The target was a ferredoxin from Actinomycetes.

Target sequence: MAYVIGSECIGELDSSCVDVCPVDCIYEGLEKRYINPNECIECGACMSACPVSAIRGGLNDLPDPVWMKDNTDFFAEPLPGRDAPLGDPGGATTVGPVGVDTPLATNVARERS

Starting minibinder sequence: QSIEEMYKEVRPFLSEKNQKRLDRKVERLKKEEGSPVDAKMMLLAALALYLKYKKGKEGKELFMEILKGAKSEKEVDEAYKIIMKTIMKNQ

Co-folded model of the target and the binder:
Amino acid sequence: MAYVIGSECIGELDSSCVDVCPVDCIYEGLEKRYINPNECIECGACMSACPVSAIRGGLNDLPDPVWMKDNTDFFAEPLPGRDAPLGDPGGATTVGPVGVDTPLATNVARERS
Amino acid sequence: QSIEEMYKEVRPFLSEKNQKRLDRKVERLKKEEGSPVDAKMMLLAALALYLKYKKGKEGKELFMEILKGAKSEKEVDEAYKIIMKTIMKNQ
């Protein structure tokens, strides 16, 4: 099961998880990052690196299903203002910052502000 | 252990697809002068899939336990030596 970035990342955007990902599968939205579940190799380095403990995975730290869906939807559903889903681009550095969040992450960020 | 030496040692253990992804990450880190500890952690993390393939679930669990304990550059270097010794012992 791929690792999942949850709500603790919203408003933080620390880059430690990106810096340690060997397969470049962690993408930048607007206020939250997202792990592509089809590209993740399940190494766990991102979870170890995150200073706000936003990342869940492995046998002892199951992700919240809501945020599992959110991380999946970032790639599988068209994002606000986009005509097509991102899909599996093959690397975050080839795409650069996407600059938009999922509707869920946007709503959570707004409620916290 | 230098980052360049680790990269050369780790790269052959990846699939061709993941080698290309790793190559892009290494190139970006060089351009952006990234943290040495993060770069080494990334290279160590690249071995996770190989350990799962060759040593099964137990190998992946060992990797995760070692990774959890490595926070400093020295600790990452030590973790890397243990993991590589494990890989080479059973080839």

All structures were computed rather than measured, so every effect on binding is a prediction.

The predicted effect of the first candidate, R21->T/K25->F/K40->Y/M42->Y, on binding was severely detrimental relative to the starting design, and no reliable complex emerged. In binder helix 2, R21 had hydrogen-bonded to the backbone of target G90, and K25 to that of target V18 and C21. In helix 3, M42 had rested on target V20, C21 and P22, while K40 had no lasting contact. Losing two long hydrogen-bond donors may have contributed, although no swap was tested alone.

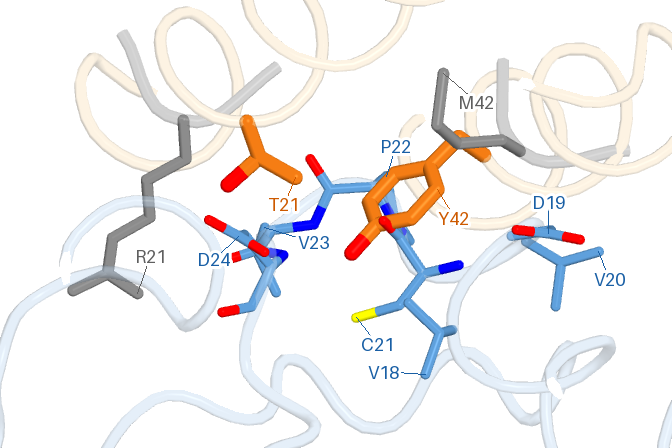
R21->T and M42->Y are overlaid on the earlier pose, with old side chains gray, new ones orange and target V18 to D24 blue. Dashes in these pictures mark polar contacts in a single prediction; the text follows the consensus of the predictions, so the two can differ.

When R24->K/K25->N/K60->G was compared with the starting design, its modelled binding was judged far worse. Binder R24 had formed a salt bridge with target D24, and K60, in helix 4, had bonded to the backbone of target E42. The shorter replacements at 24 and 25 may not have reached their partners, but the pose was too uncertain to tell.

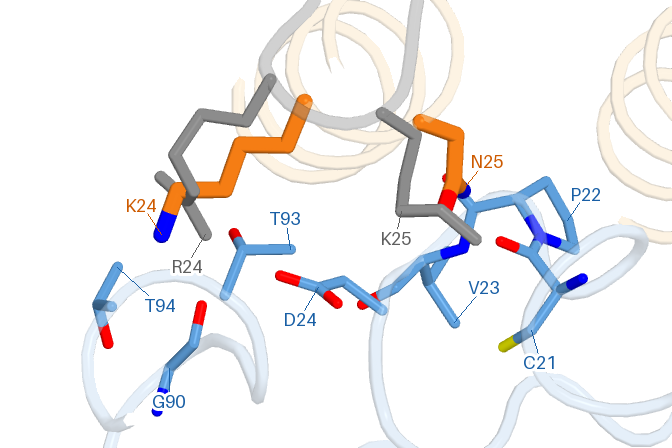
K25->N and R24->K are overlaid on the earlier pose near target C21, D24 and G90.

I read the prediction for M42->H/A45->V/K60->H/M64->W as a heavy loss for binding. The candidate found no dependable position on the target. Binder M42 and A45 had both lain against target P22, and binder A45 and M64 against target C43, so branched or ring-bearing side chains may have crowded a close fit.

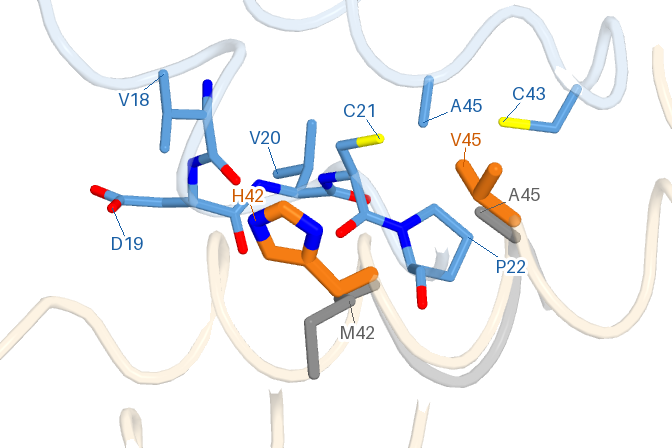
M42->H and A45->V are superimposed on the earlier pose beside target V20, P22 and C43.

Predicted affinity fell sharply with R24->L/K25->R/M41->R/L49->F, and the binding geometry was unresolved. Leucine could not retain the salt bridge to target D24, and arginine introduced charge where binder M41 had met the nonpolar target V20. Either could have been costly, as could enlarging binder L49, which had only grazed target I41.

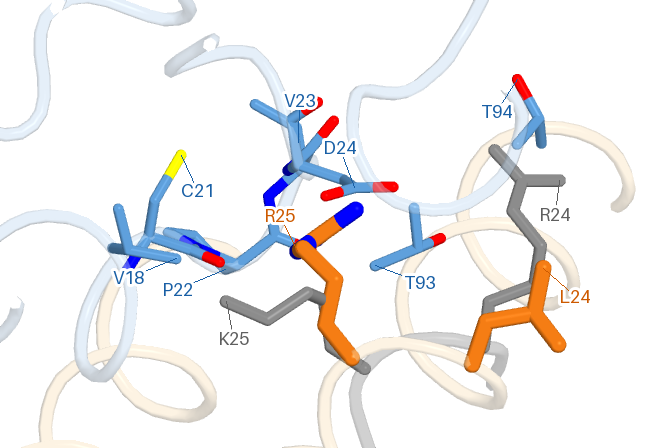
K25->R and R24->L are overlaid on the earlier pose near target V18, D24 and T94.

Modelled with the target, D38->F/K60->S/Y80->F appeared a weaker binder than the starting design. In helix 3, F38 removed a negative charge beside target D19 and lay against target S16, V20 and A49. However, binder S60 lost the bond to target E42, and helix 2 gave up contacts with target P22, V23 and E39 while gaining others with D19. Binder position 80 stayed out of contact. The rearrangement may have outweighed any relief of repulsion.

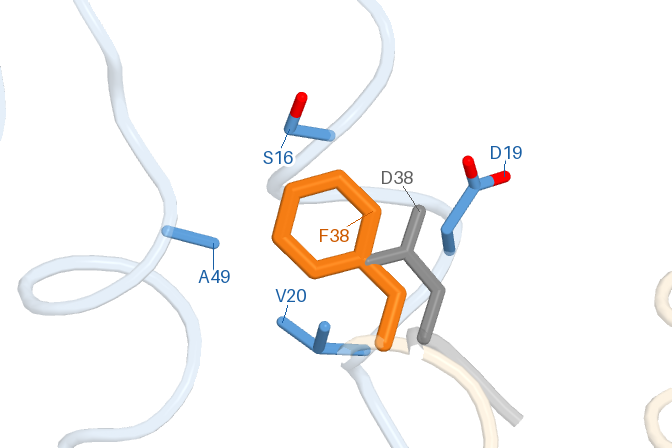
D38->F is shown with target S16, D19, V20 and A49.

The computed effect of A45->G/K60->A/M64->Q on binding was favorable, and this candidate became the best design so far. Binder M64 had rested on target C43 and G44, whereas Q64 hydrogen-bonded to target Y3. Binder G45 and A60 only brushed the surface, so the K60 bond was dispensable in this combination. The new polar contact and the reduced bulk near target P22 and C43 were both plausible contributors.

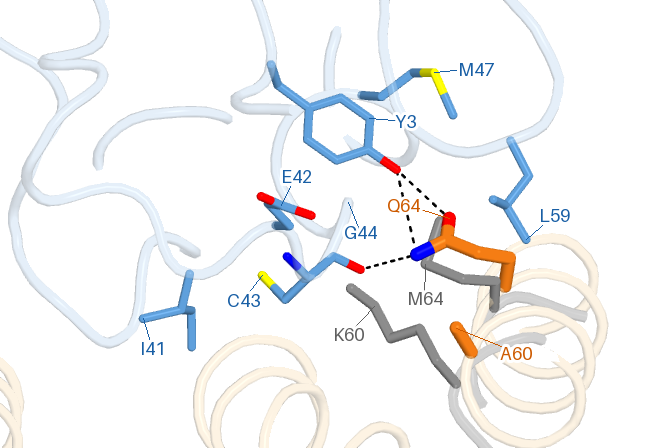
M64->Q and K60->A are shown with target Y3, E42, C43 and L59.

Against this new design, R21->I/K25->F/M42->Y was predicted to bind far worse, and it yielded no trustworthy pose. Binder R21 had paired with target E39 and bonded to the G90 backbone, while binder K25 had bonded to the backbone of target V18, D19 and C21. Nonpolar side chains could replace none of these bonds, and tyrosine may have fitted target P22 less well than flexible methionine.

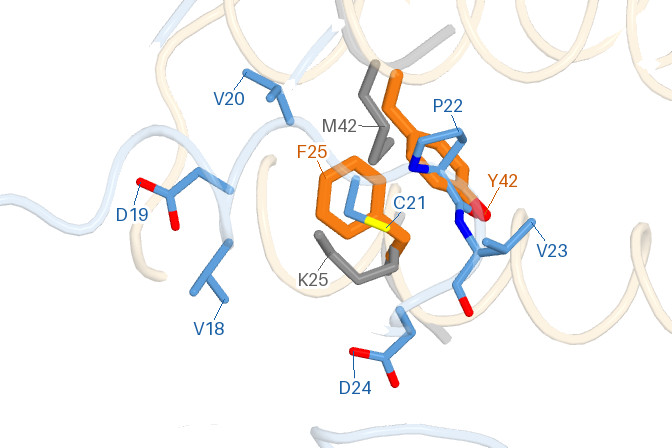
K25->F and M42->Y are superimposed on the earlier pose beside target V18 to D24.

As I interpreted the models, A48->S/L49->I/L67->D was a large loss for binding. Binder S48 nearly lost the contact alanine had made with target C43, although I49 touched target I41 and C43. Binder D67 traded packing on target G44 for a hydrogen bond to target S48, and the bond from binder Q64 to target Y3 disappeared. This patch seemed to prefer nonpolar cover.

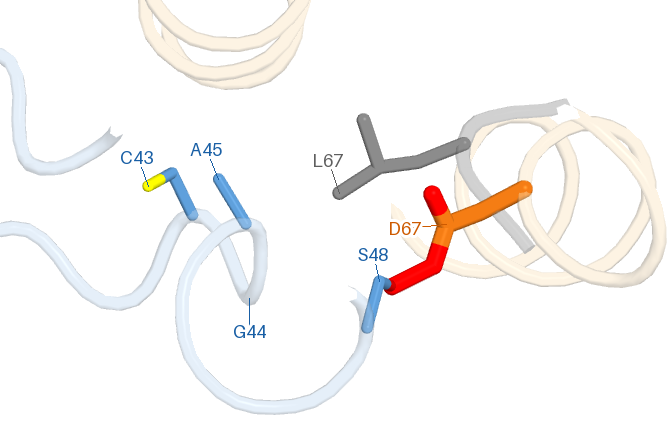
L67->D is shown with target C43, G44, A45 and S48.

Expected affinity increased with Y7->K/G34->V/V76->I, and all three swaps were carried forward. In the binder loop between helices 2 and 3, V34 reached target D19, where glycine had made no steady contact. Binder K25 and L29 also settled against D19, and K25 gained a salt bridge to target D24, although binder N18 and R21 lost some packing. Positions 7 and 76 remained out of contact, making valine the likeliest, though unproven, contributor.

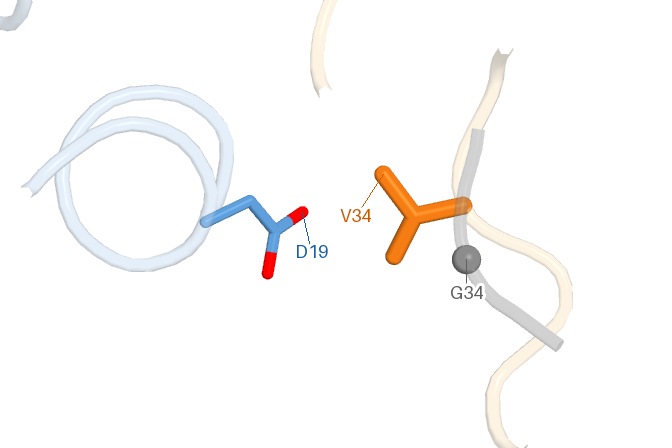
G34->V is shown beside target D19.

In the models, A46->E/A48->V/L49->F/G69->S seemed a much weaker binder than the best design so far and could not be placed reliably. Binder A46 had skimmed target P22, A48 had met target C43, and L49 had covered target V23 and I41. Added charge and bulk probably suited this nonpolar surface poorly. Binder G69, in a loop, had only grazed target S48.

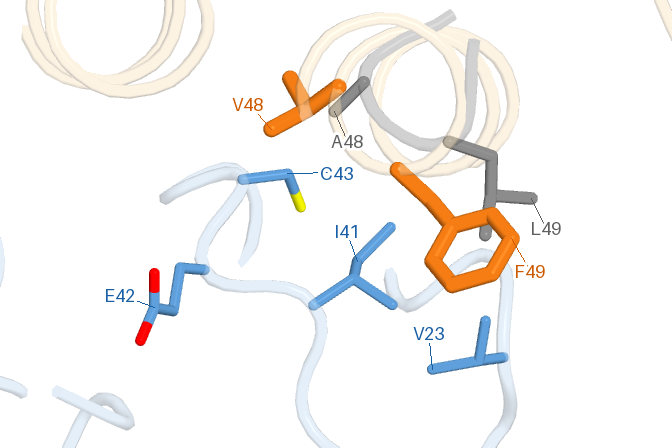
L49->F and A48->V are overlaid on the earlier pose near target V23, I41 and C43.

The swaps E32->R/L49->I/Y53->E/E75->Q had a favorable predicted effect on binding and gave the new best design so far. In helix 2, binder E32 had faced the like charge of target D19, whereas R32 formed a salt bridge with it and hydrogen-bonded to target S15. Binder I49 kept leucine's contacts, and positions 53 and 75 had no stable partners. The charge reversal was the clearest explanation, though it was not isolated. The tolerance of I49 also suggested that its companion swaps had caused the earlier loss.

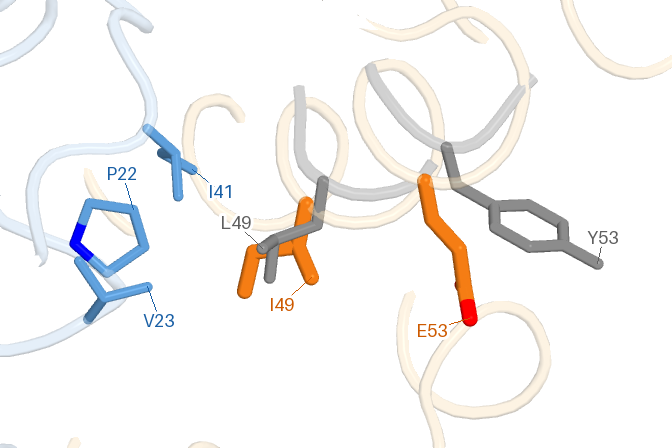
L49->I and Y53->E are shown with target P22, V23 and I41.

Compared with that design, K52->L/Q64->M/A70->I was judged far worse in predicted binding, with no well-defined complex. Binder Q64 had by then lain against target Y3 and bonded to the backbone of target E42 and L59, bonds that methionine could not supply. This supported a role for the amide, although binder K52, against target I41, and A70, near target S48, changed too.

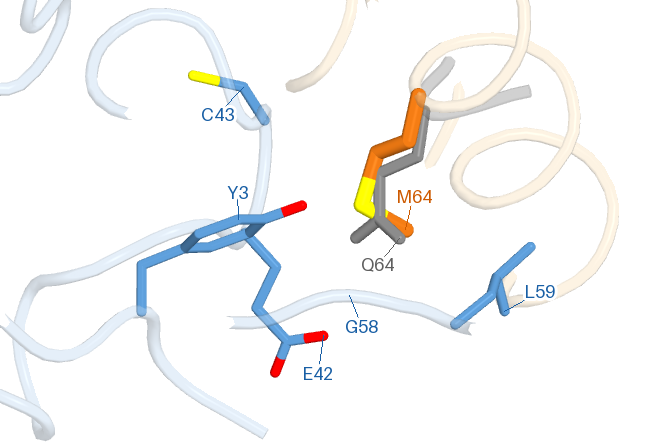
Q64->M is shown with target Y3, E42 and L59.

I took K52->M/E61->R/L67->F to be roughly neutral for predicted binding, and it was not retained. Binder M52 and R61 preserved the contacts with target I41 and L59, respectively, while F67 extended from target G44 onto A45 and S48. Nearby polar contacts were both gained and lost. These positions evidently allowed some variation, but the added contacts brought no clear benefit.

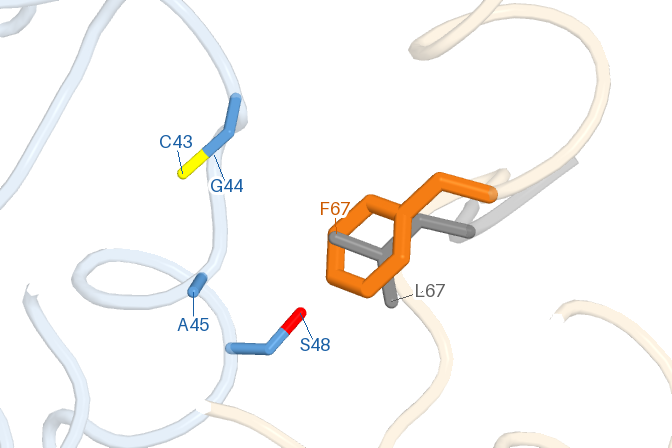
L67->F is shown with target G44, A45 and S48.

Computed affinity decreased greatly with L29->R/D38->I/M41->F. Binder R29 lost leucine's contact with target D19, despite its complementary charge. Binder I38 remained on target V20 but gave up the hydrogen bond to S16, and F41 exchanged target A45 for A49. Binder M42 also came away from target V20 and P22, suggesting that the seating of helix 3 had been disturbed.

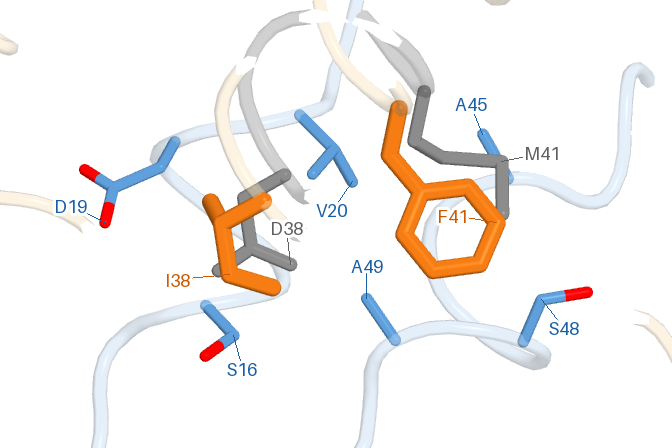
D38->I and M41->F are shown with target S16, D19, V20 and S48.

The modelled R28->Q/M41->Y/A60->T/Q64->T candidate appeared to bind much more weakly than the best design so far. Binder Q28 lost contact with target T93, and the short T64 touched target C43 without glutamine's backbone bonds, while position 60 stayed marginal. Binder Y41, like phenylalanine before it, reached target A49 as binder M42 left target P22, hinting that a ring at 41 unsettled its neighbour.

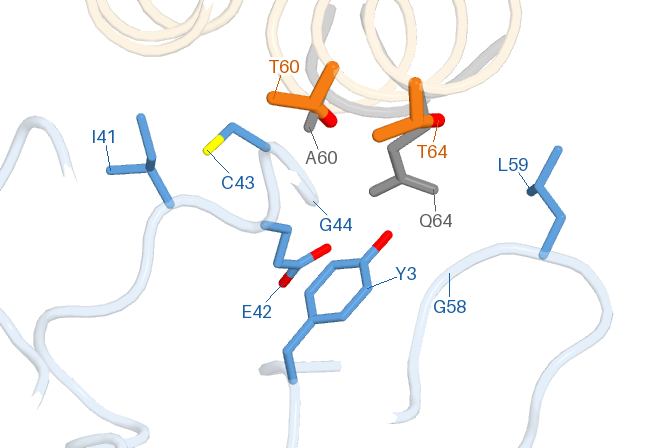
Q64->T and A60->T are shown with target Y3, E42, C43 and L59.

The effect of R21->E/L29->A/M41->S/Q64->I on predicted binding was strongly detrimental, and the binder adopted a different pose. Binder E21 lost arginine's contacts with target V23 and G90, and A29 merely brushed target V20. Binder S41 and I64 moved to target C43 and I41, respectively. Removing anchors from three helices at once probably left too little to hold the original orientation.

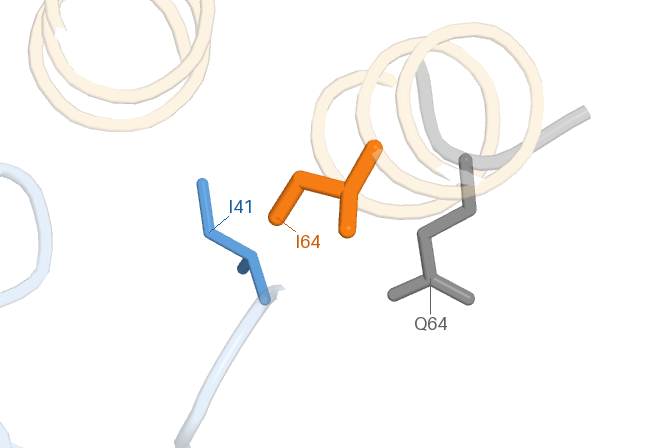
Q64->I is shown near target I41, with the old binder laid onto the new pose.

Set against the best design so far, L29->F/M41->R/E61->N/E65->A was predicted to bind far worse. Binder F29 and N61 kept their partners, target D19 and L59, A65 lost only a faint contact, and R41 added hydrogen bonds to target S48. Elsewhere, binder K25 lost packing on target D19, L67 left target G44, and K71 lost its bond to target S48. These changes did not clearly explain so large a decline.

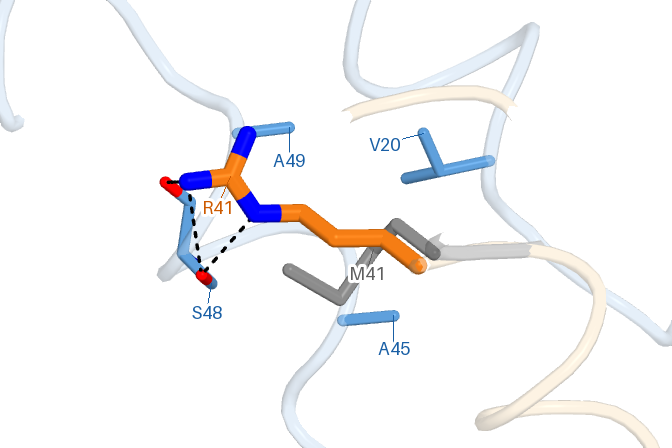
M41->R is shown with target V20, A45, S48 and A49.

The best design overall therefore combined A45->G/K60->A/M64->Q, Y7->K/G34->V/V76->I and E32->R/L49->I/Y53->E/E75->Q. It was predicted to bind far better than the starting design, through a confidently modelled interface.

Final sequence: QSIEEMKKEVRPFLSEKNQKRLDRKVERLKKREVSPVDAKMMLLGALAIYLKEKKGKEGAELFQEILKGAKSEKQIDEAYKIIMKTIMKNQ

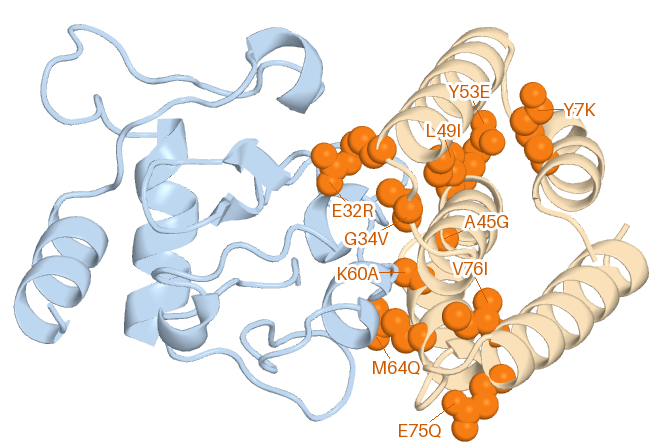
The final complex is shown with the target pale blue, the binder pale orange and side chains that differ from the start as orange spheres.

Because swaps always came in groups, the preferences of single positions remained inferences. In binder helix 2, the predictions favored long, positively charged donors: R21 for the backbone of target G90, K25 for target D24 and the backbone of V18, D19 and C21, and R32 for target D19 and S15. They also favored aliphatic binder residues at 29 and 34 against target D19. Binder D38, bonded to target S16, was better kept despite the nearby like charge.

In helix 3, the predictions favored flexible methionines at 41 and 42 over target V20 and P22, very small residues at 45, 46 and 48 near target P22 and C43, and isoleucine or leucine at 49 against target V23 and I41. In helix 4, they favored glutamine at 64 for target Y3 and the E42 and L59 backbone, and a nonpolar residue at 67 over target G44. They argued against stripping donors from helix 2, replacing M41 or Q64, making position 67 acidic, and crowding the target's central nonpolar surface with rings or charges.